Engineer: The target is the molybdopterin synthase sulfur carrier subunit from Chloroflexota.

Target sequence: MKVKIVLFAGLRQAAGFKQRDLALPEGATVGDLLAQLADEGAGWLQRTFYIAVNQEYAGRDAVLHDGDEVAFLPPVSGGMERGSGG

Starting binder: SNDAVNEVFDDVIAEASGDALAMNAILEIRQRLISGGVDKSVEKFYEKLSSKSVRQKLLNGLDELIANDKSPKVRRNARKLKRDLEIAEKRLNQ

Backbone model:
Amino acid sequence: MKVKIVLFAGLRQAAGFKQRDLALPEGATVGDLLAQLADEGAGWLQRTFYIAVNQEYAGRDAVLHDGDEVAFLPPVSGGMERGSGG
Amino acid sequence: SNDAVNEVFDDVIAEASGDALAMNAILEIRQRLISGGVDKSVEKFYEKLSSKSVRQKLLNGLDELIANDKSPKVRRNARKLKRDLEIAEKRLNQ
């Protein structure tokens, strides 16, 4: 199956691309997608981010389907004494 | 294709970076733009955008989508959003 990964804000600069198709085994999860990107040496994964699948926040256990959009979103911080994780 | 929507929202997301309330509101509005179901809740989301620059980027981006997006669904959703968000903008300026 194939999914489209889409990056926003500083993640675009860190990765050097805006969006990319990625081939995954059928039944792959968000966790499997992250593992495959890590195996490819995607250093930008060291940044903190949230994931939305088809415009809904999703965790690592979310199952992906052919044609899904997987958006990587910048982290949020509530105050000066707190930084983004990562 | 969501390409034009994603470019509009890249600008909006970047401007709102570091503001959790704004980010959540932006994502809720983006969902309605892509999927439909625009209702009065978008006004409440918009009112969480305390930064004028974020609000202006969002409204300008909707105008661009209304004028130029290839998808009739996106153009229709953007028009509904623009109408409701202008109502919310008027409240914020009272």

Analyst: All structures and binding effects here are computed predictions, not laboratory measurements.

Engineer: Is binding lower or higher after Glu28→Lys in the binder's second helix?

Analyst: Higher, by prediction, so this design becomes the incumbent. Glu28 has no steady partner, whereas lysine lies against the target's Gln55 and forms a salt bridge with its Glu56. Charge pairing probably helps, though the binder also repositions, altering other contacts.

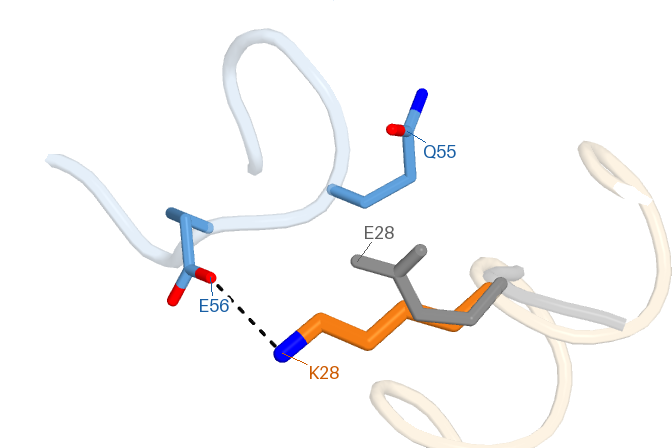
Glu28→Lys is shown with the old binder overlaid on the new pose, the old side chain gray, the new orange, and target Gln55 and Glu56 blue. Each close-up shows one of several predicted models, with close polar atoms joined by dashes; the text follows the consensus of the predictions, so the two can differ.

Engineer: Does Ile13→Glu + Arg30→His bring a gain in affinity?

Analyst: No, predicted affinity falls sharply. In the first helix, Ile13 nestles against the target's Phe8, Leu73 and Pro74; in the second, Arg30 pairs with target Glu69. The variant cannot be placed reliably. Burying a charge or losing the salt bridge could be responsible.

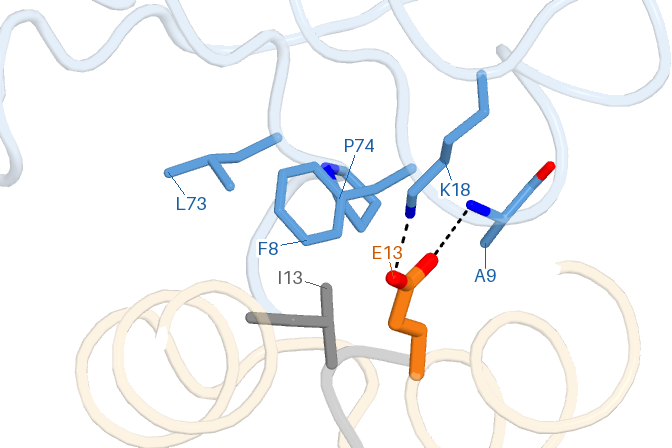
Ile13→Glu is shown near target Phe8, Leu73 and Pro74.

Engineer: How would binding shift if the binder took on Asn24→Ile?

Analyst: It is predicted to strengthen greatly, giving a new incumbent. Asn24, in the second helix, hydrogen-bonds to the target's Gln55 backbone and touches its Tyr57. Isoleucine gives up that bond and rests against target Glu56 and Tyr57, suggesting that nonpolar surface suits the neighboring ring.

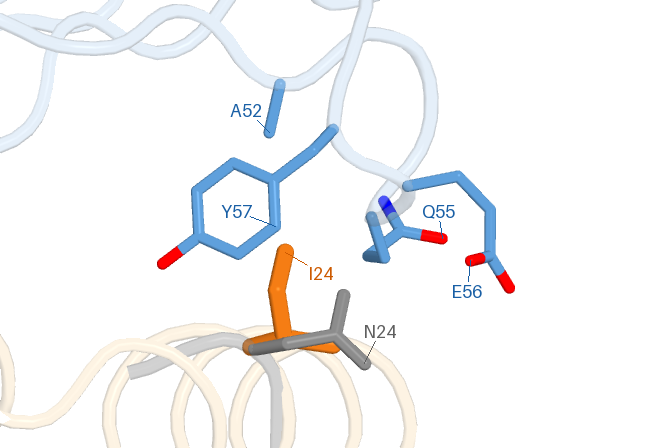
Asn24→Ile appears beside target Gln55, Glu56 and Tyr57.

Engineer: Does Leu27→Lys make the binder stickier?

Analyst: No, far less sticky in the prediction, with no dependable bound arrangement. Leu27, in the second helix, meets the target's Phe8, Gln55 and Leu73, a largely nonpolar patch that probably accommodates charge poorly.

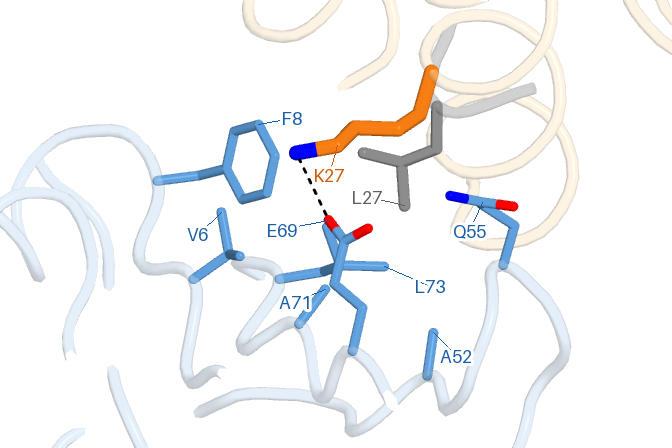
Leu27→Lys is drawn with target Phe8, Gln55, Glu69 and Leu73.

Engineer: Compared with the incumbent, does the Ile24→Phe version bind better?

Analyst: No, computed binding declines steeply. Isoleucine fits against the target's Glu56 and Tyr57, while phenylalanine leaves the binder's placement uncertain. Both are hydrophobic, so the ring's size or shape is the likely problem.

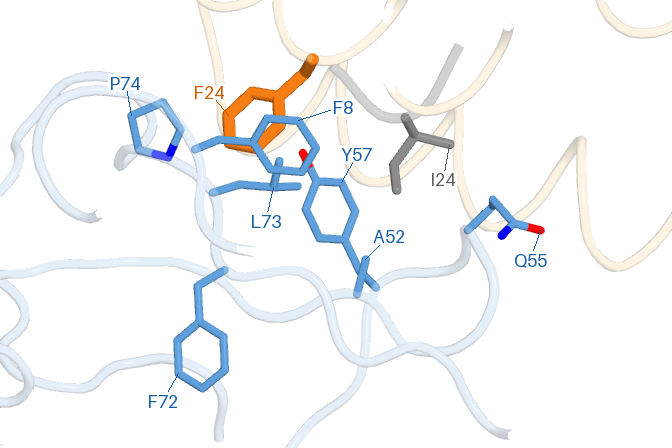
Ile24→Phe is overlaid on the earlier pose, near target Gln55 and Tyr57.

Engineer: With Asp10→Val, would the binder hold on more firmly?

Analyst: No, it is expected to hold much less firmly, and no convincing complex emerges. Asp10, in the first helix, touches target Phe8, pairs with Arg12 and hydrogen-bonds to the Ala9 backbone. Valine's side chain can make neither polar interaction, which may explain the drop.

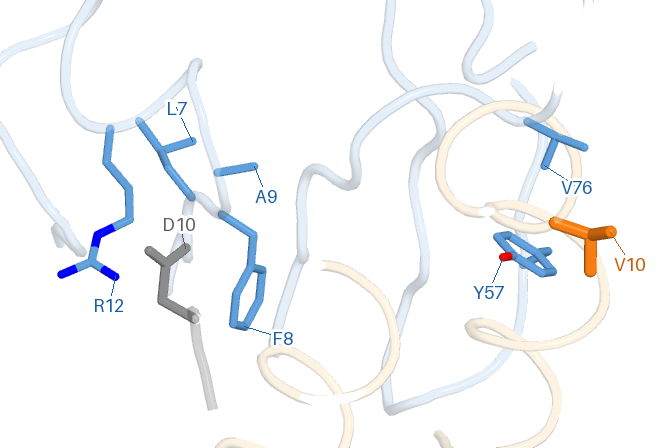
Asp10→Val is overlaid on the earlier pose, beside target Phe8, Ala9 and Arg12.

Engineer: Is binding lower or higher after Ile13→Tyr?

Analyst: Much lower, as modelled, with no trustworthy placement. The target's Phe8, Leu73 and Pro74 accommodate isoleucine but may lack room for a ring tipped with a hydroxyl.

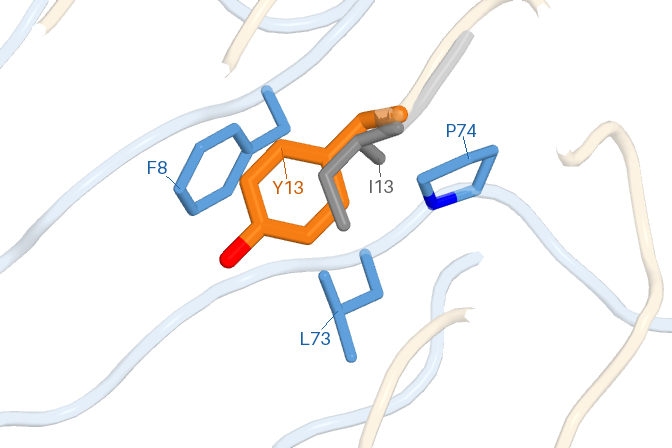
Ile13→Tyr is overlaid on the earlier pose, among target Phe8, Leu73 and Pro74.

Engineer: Does Ile13→Leu + Gln31→Ser raise affinity?

Analyst: No, it greatly reduces predicted affinity. Leucine keeps the target's Phe8 and Leu73 but misses Pro74, and binder Met23 loses target Leu73. Serine, in the second helix, still touches target Gln55 as glutamine does. Isoleucine's branching may matter, but either change could be to blame.

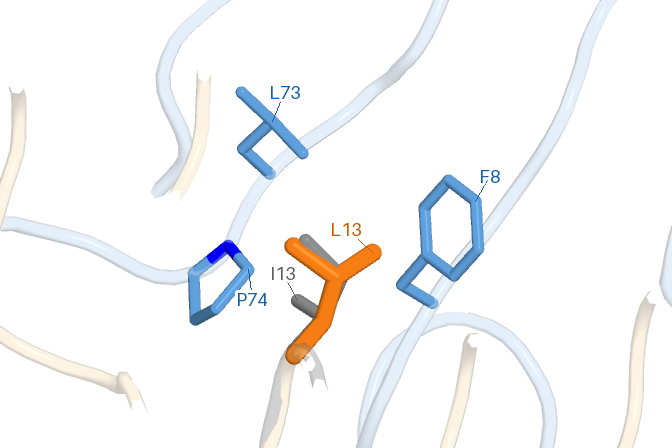
Ile13→Leu appears with target Phe8, Leu73 and Pro74.

Engineer: How would binding shift with Glu7→Asp + Ala20→Ile?

Analyst: It is expected to strengthen, and both changes join the incumbent. In the first helix, aspartate preserves the salt bridges to target Arg12 and Lys18. In the second, Ile20 still touches target Tyr57, trading a backbone hydrogen bond to it and contact with Val76 for contact with Tyr50. Binder Met23 also reaches that Tyr50, and binder Gly18 gains a backbone hydrogen bond with target Pro74. Fuller packing is a plausible cause, though neither change appears alone.

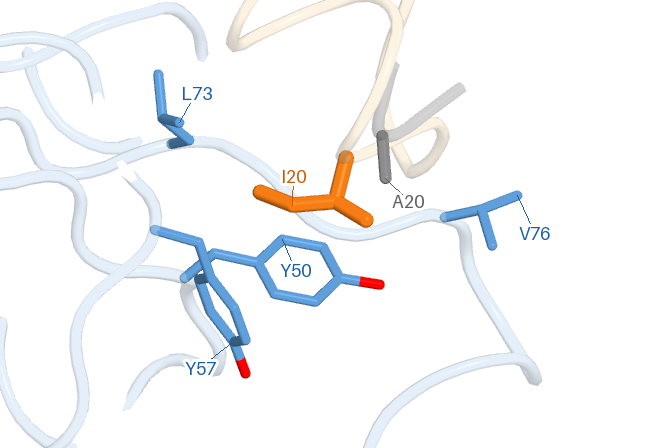
Ala20→Ile is shown near target Tyr50, Tyr57 and Val76.

Engineer: Does Asp10→Met make the binder stickier?

Analyst: No, it is predicted to be far less sticky. Methionine still lies against target Phe8 and Arg12, but the salt bridge and the bond to the Ala9 backbone disappear. Packing alone seems insufficient here.

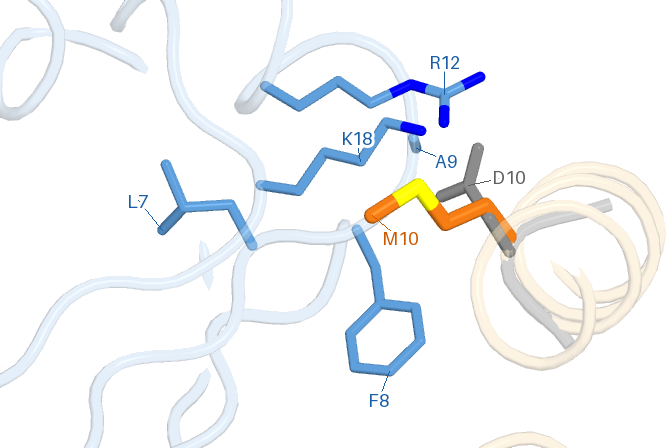
Asp10→Met is drawn beside target Phe8, Ala9 and Arg12.

Engineer: Does the Leu27→Asn version improve on the incumbent?

Analyst: No, modelled binding declines severely, and the bound arrangement is unresolved. Small, polar asparagine probably cannot replace leucine's hydrophobic contact with target Phe8 and Leu73.

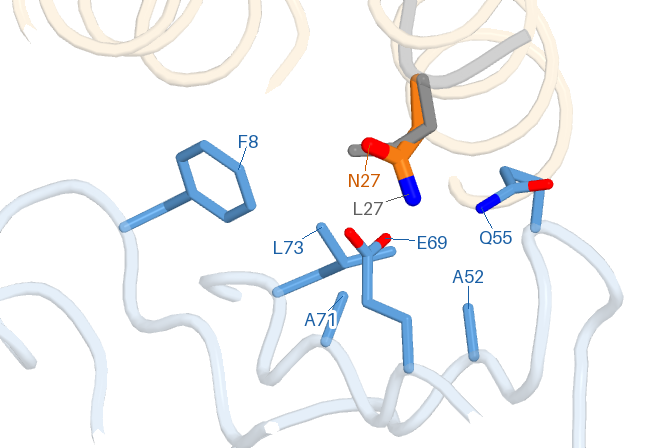
Leu27→Asn appears among target Phe8, Gln55 and Leu73.

Engineer: Would Gly18→Val give a firmer hold?

Analyst: No, the predicted hold is much looser. This loop glycine's backbone bond to target Pro74 goes, valine finds no lasting partner, and the binder moves. Its Ser17 also loses that proline, and its Ile24 loses target Glu56. The loop may need a backbone shape that glycine adopts more easily.

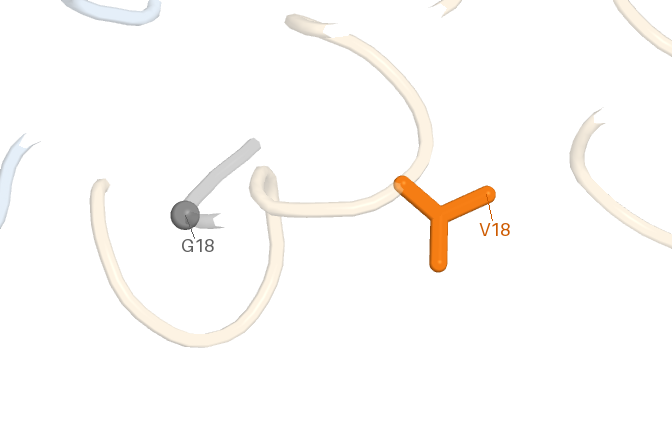
Gly18→Val is shown with the old binder overlaid on the new pose and no target residue near enough to draw.

Engineer: Is binding lower or higher after Arg30→Asn?

Analyst: Far lower, by prediction, with no credible fit. Arginine forms a salt bridge with target Glu69, and asparagine's lack of both reach and charge is the likely cause.

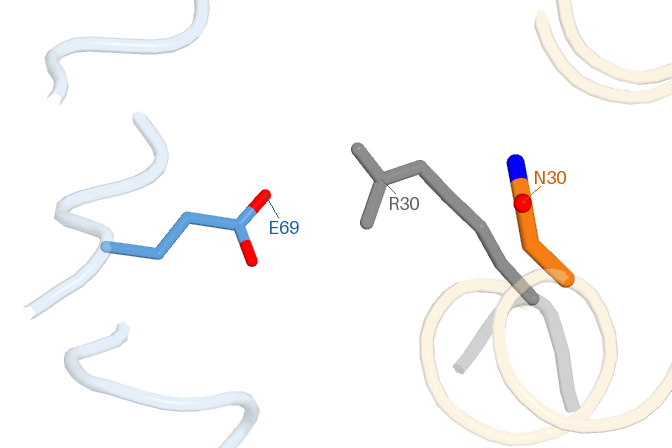
Arg30→Asn is drawn with target Glu69.

Engineer: Is Asp10→Ser a gain-of-affinity change?

Analyst: Yes, computed affinity improves, making this the incumbent. Serine loses the salt bridge but still touches target Phe8 and Arg12 and bonds to the Ala9 backbone. Binder Ala14 and Arg30 gain contacts with target Ala9 and Phe8 respectively, and binder Gln31 hydrogen-bonds to target Gln55, though binder Gly18 loses its bond to target Pro74. Compact hydrogen bonding seems to matter more than charge here.

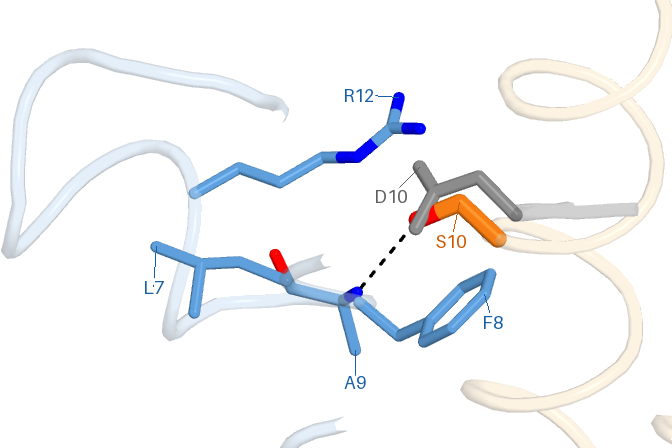
Asp10→Ser appears beside target Phe8, Ala9 and Arg12.

Engineer: How would binding shift with Leu27→Tyr?

Analyst: It is predicted to weaken greatly. Tyrosine reaches the target's Ala52 and hydrogen-bonds to its Glu69, but loses Leu73. Binder Lys28 and Gln31 lose their hydrogen bonds to target Gln55, and binder Ile24 leaves target Tyr57. The ring may disturb its neighbors' fit.

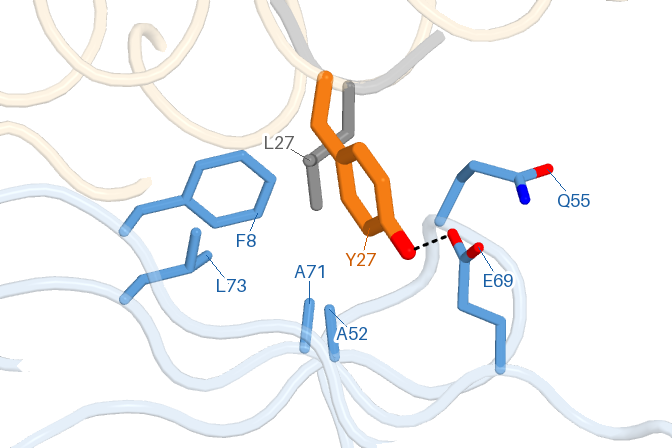
Leu27→Tyr is shown among target Phe8, Ala52, Gln55 and Glu69.

Engineer: Does Ser10→Trp make the binder stickier?

Analyst: No, much less sticky, as modelled. Tryptophan spreads beyond target Phe8 and Arg12 to Val6, Leu7 and Lys18, but forfeits the Ala9 backbone bond. Broader contact apparently cannot compensate.

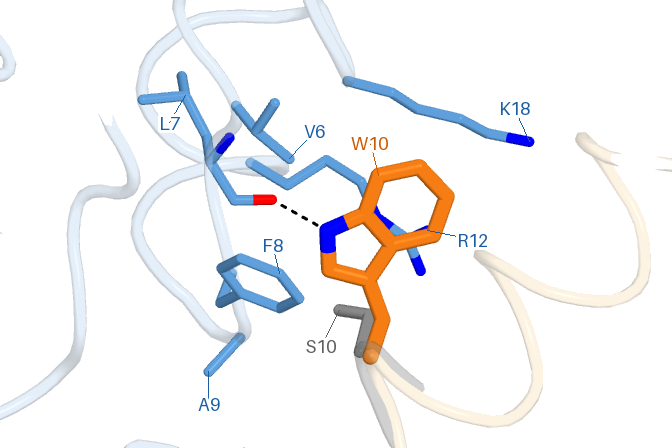
Ser10→Trp is drawn near target Val6, Phe8, Ala9 and Arg12.

Engineer: Against the incumbent, does the Leu27→His version bind better?

Analyst: No, predicted binding declines sharply. Like tyrosine, histidine bonds to target Glu69 and loses Leu73, while binder Gln31 loses its hydrogen bond to target Gln55. Leucine's nonpolar fit seems worth more than the new bond.

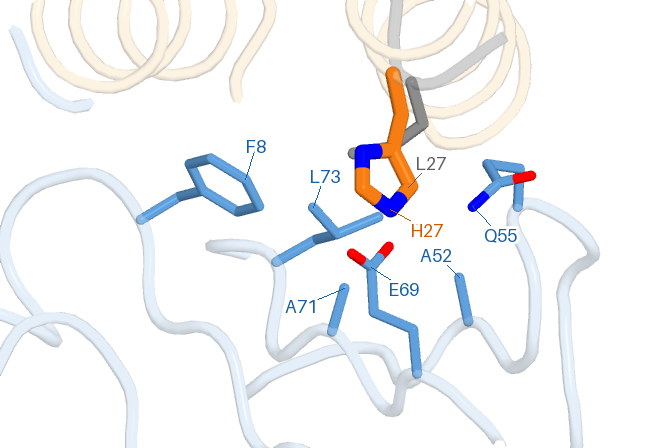
Leu27→His appears with target Phe8, Gln55, Glu69 and Leu73.

Engineer: With Ala14→Ser, would the binder hold more firmly?

Analyst: No, it is expected to hold about as firmly, so the incumbent stays. Either residue touches target Ala9 from the first helix, and the hydroxyl adds no evident interaction.

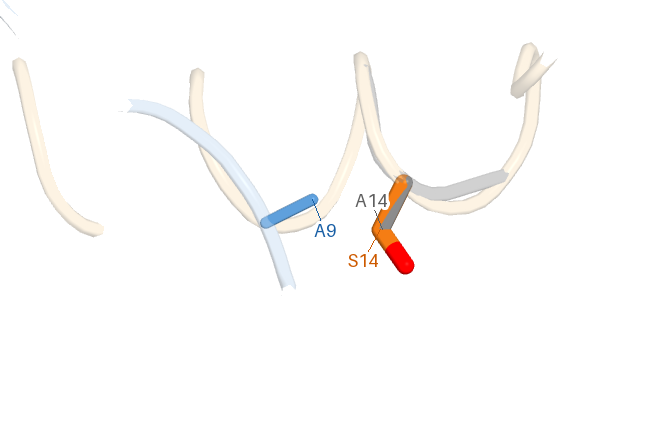
Ala14→Ser is shown beside target Ala9.

Engineer: Is binding lower or higher after Phe9→Tyr?

Analyst: Lower, by prediction. Either ring only grazes target Phe8 from the first helix, and binder Gly18 regains its bond with target Pro74. The contacts do not explain the decline.

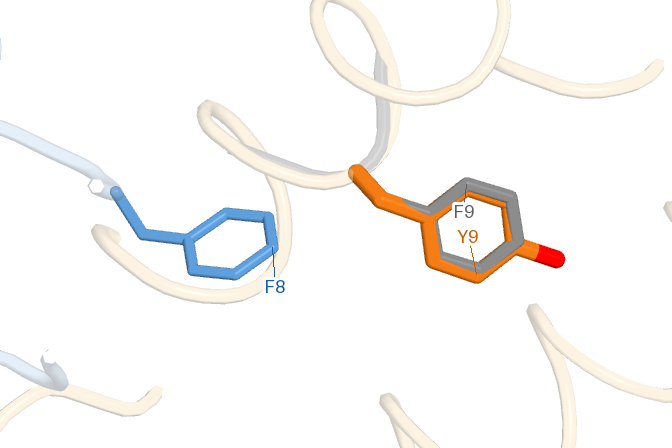
Phe9→Tyr is drawn with target Phe8.

Engineer: Which design is best overall?

Analyst: The one carrying Glu7→Asp + Asp10→Ser + Ala20→Ile + Asn24→Ile + Glu28→Lys. Its interface is confidently modelled, and its predicted binding is far better than the starting binder's.

Its sequence: SNDAVNDVFSDVIAEASGDILAMIAILKIRQRLISGGVDKSVEKFYEKLSSKSVRQKLLNGLDELIANDKSPKVRRNARKLKRDLEIAEKRLNQ

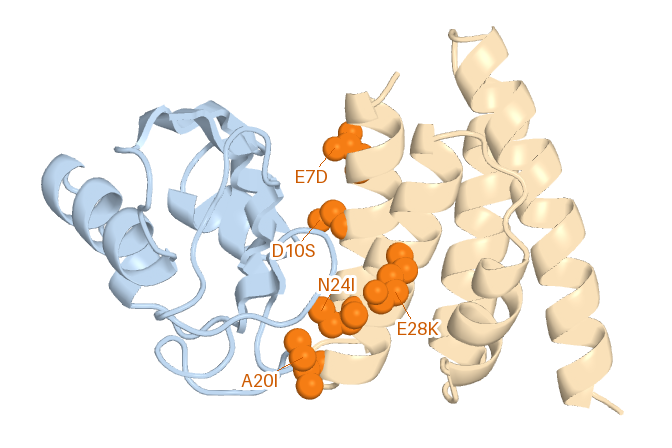
The whole complex shows the target in pale blue and the binder in pale orange, with side chains that differ from the start as orange spheres.

Engineer: What does this target want from a binder?

Analyst: The predictions favor a closely fitted aliphatic center: binder Ile13 and Leu27 against target Phe8 and Leu73, with binder Ile20 and Ile24 covering the target's Tyr50 and Tyr57 region. Around it they favor complementary charges, with binder Asp7 facing target Arg12 and Lys18, binder Lys28 facing Glu56, and binder Arg30 facing Glu69. Binder position 10 does best with a small side chain that hydrogen-bonds to the target's Ala9 backbone.

They argue against rings at binder positions 13, 24 and 27, polar replacements for Leu27, hydrophobic residues at 10, removing Arg30's charge, and replacing the loop's Gly18 with valine.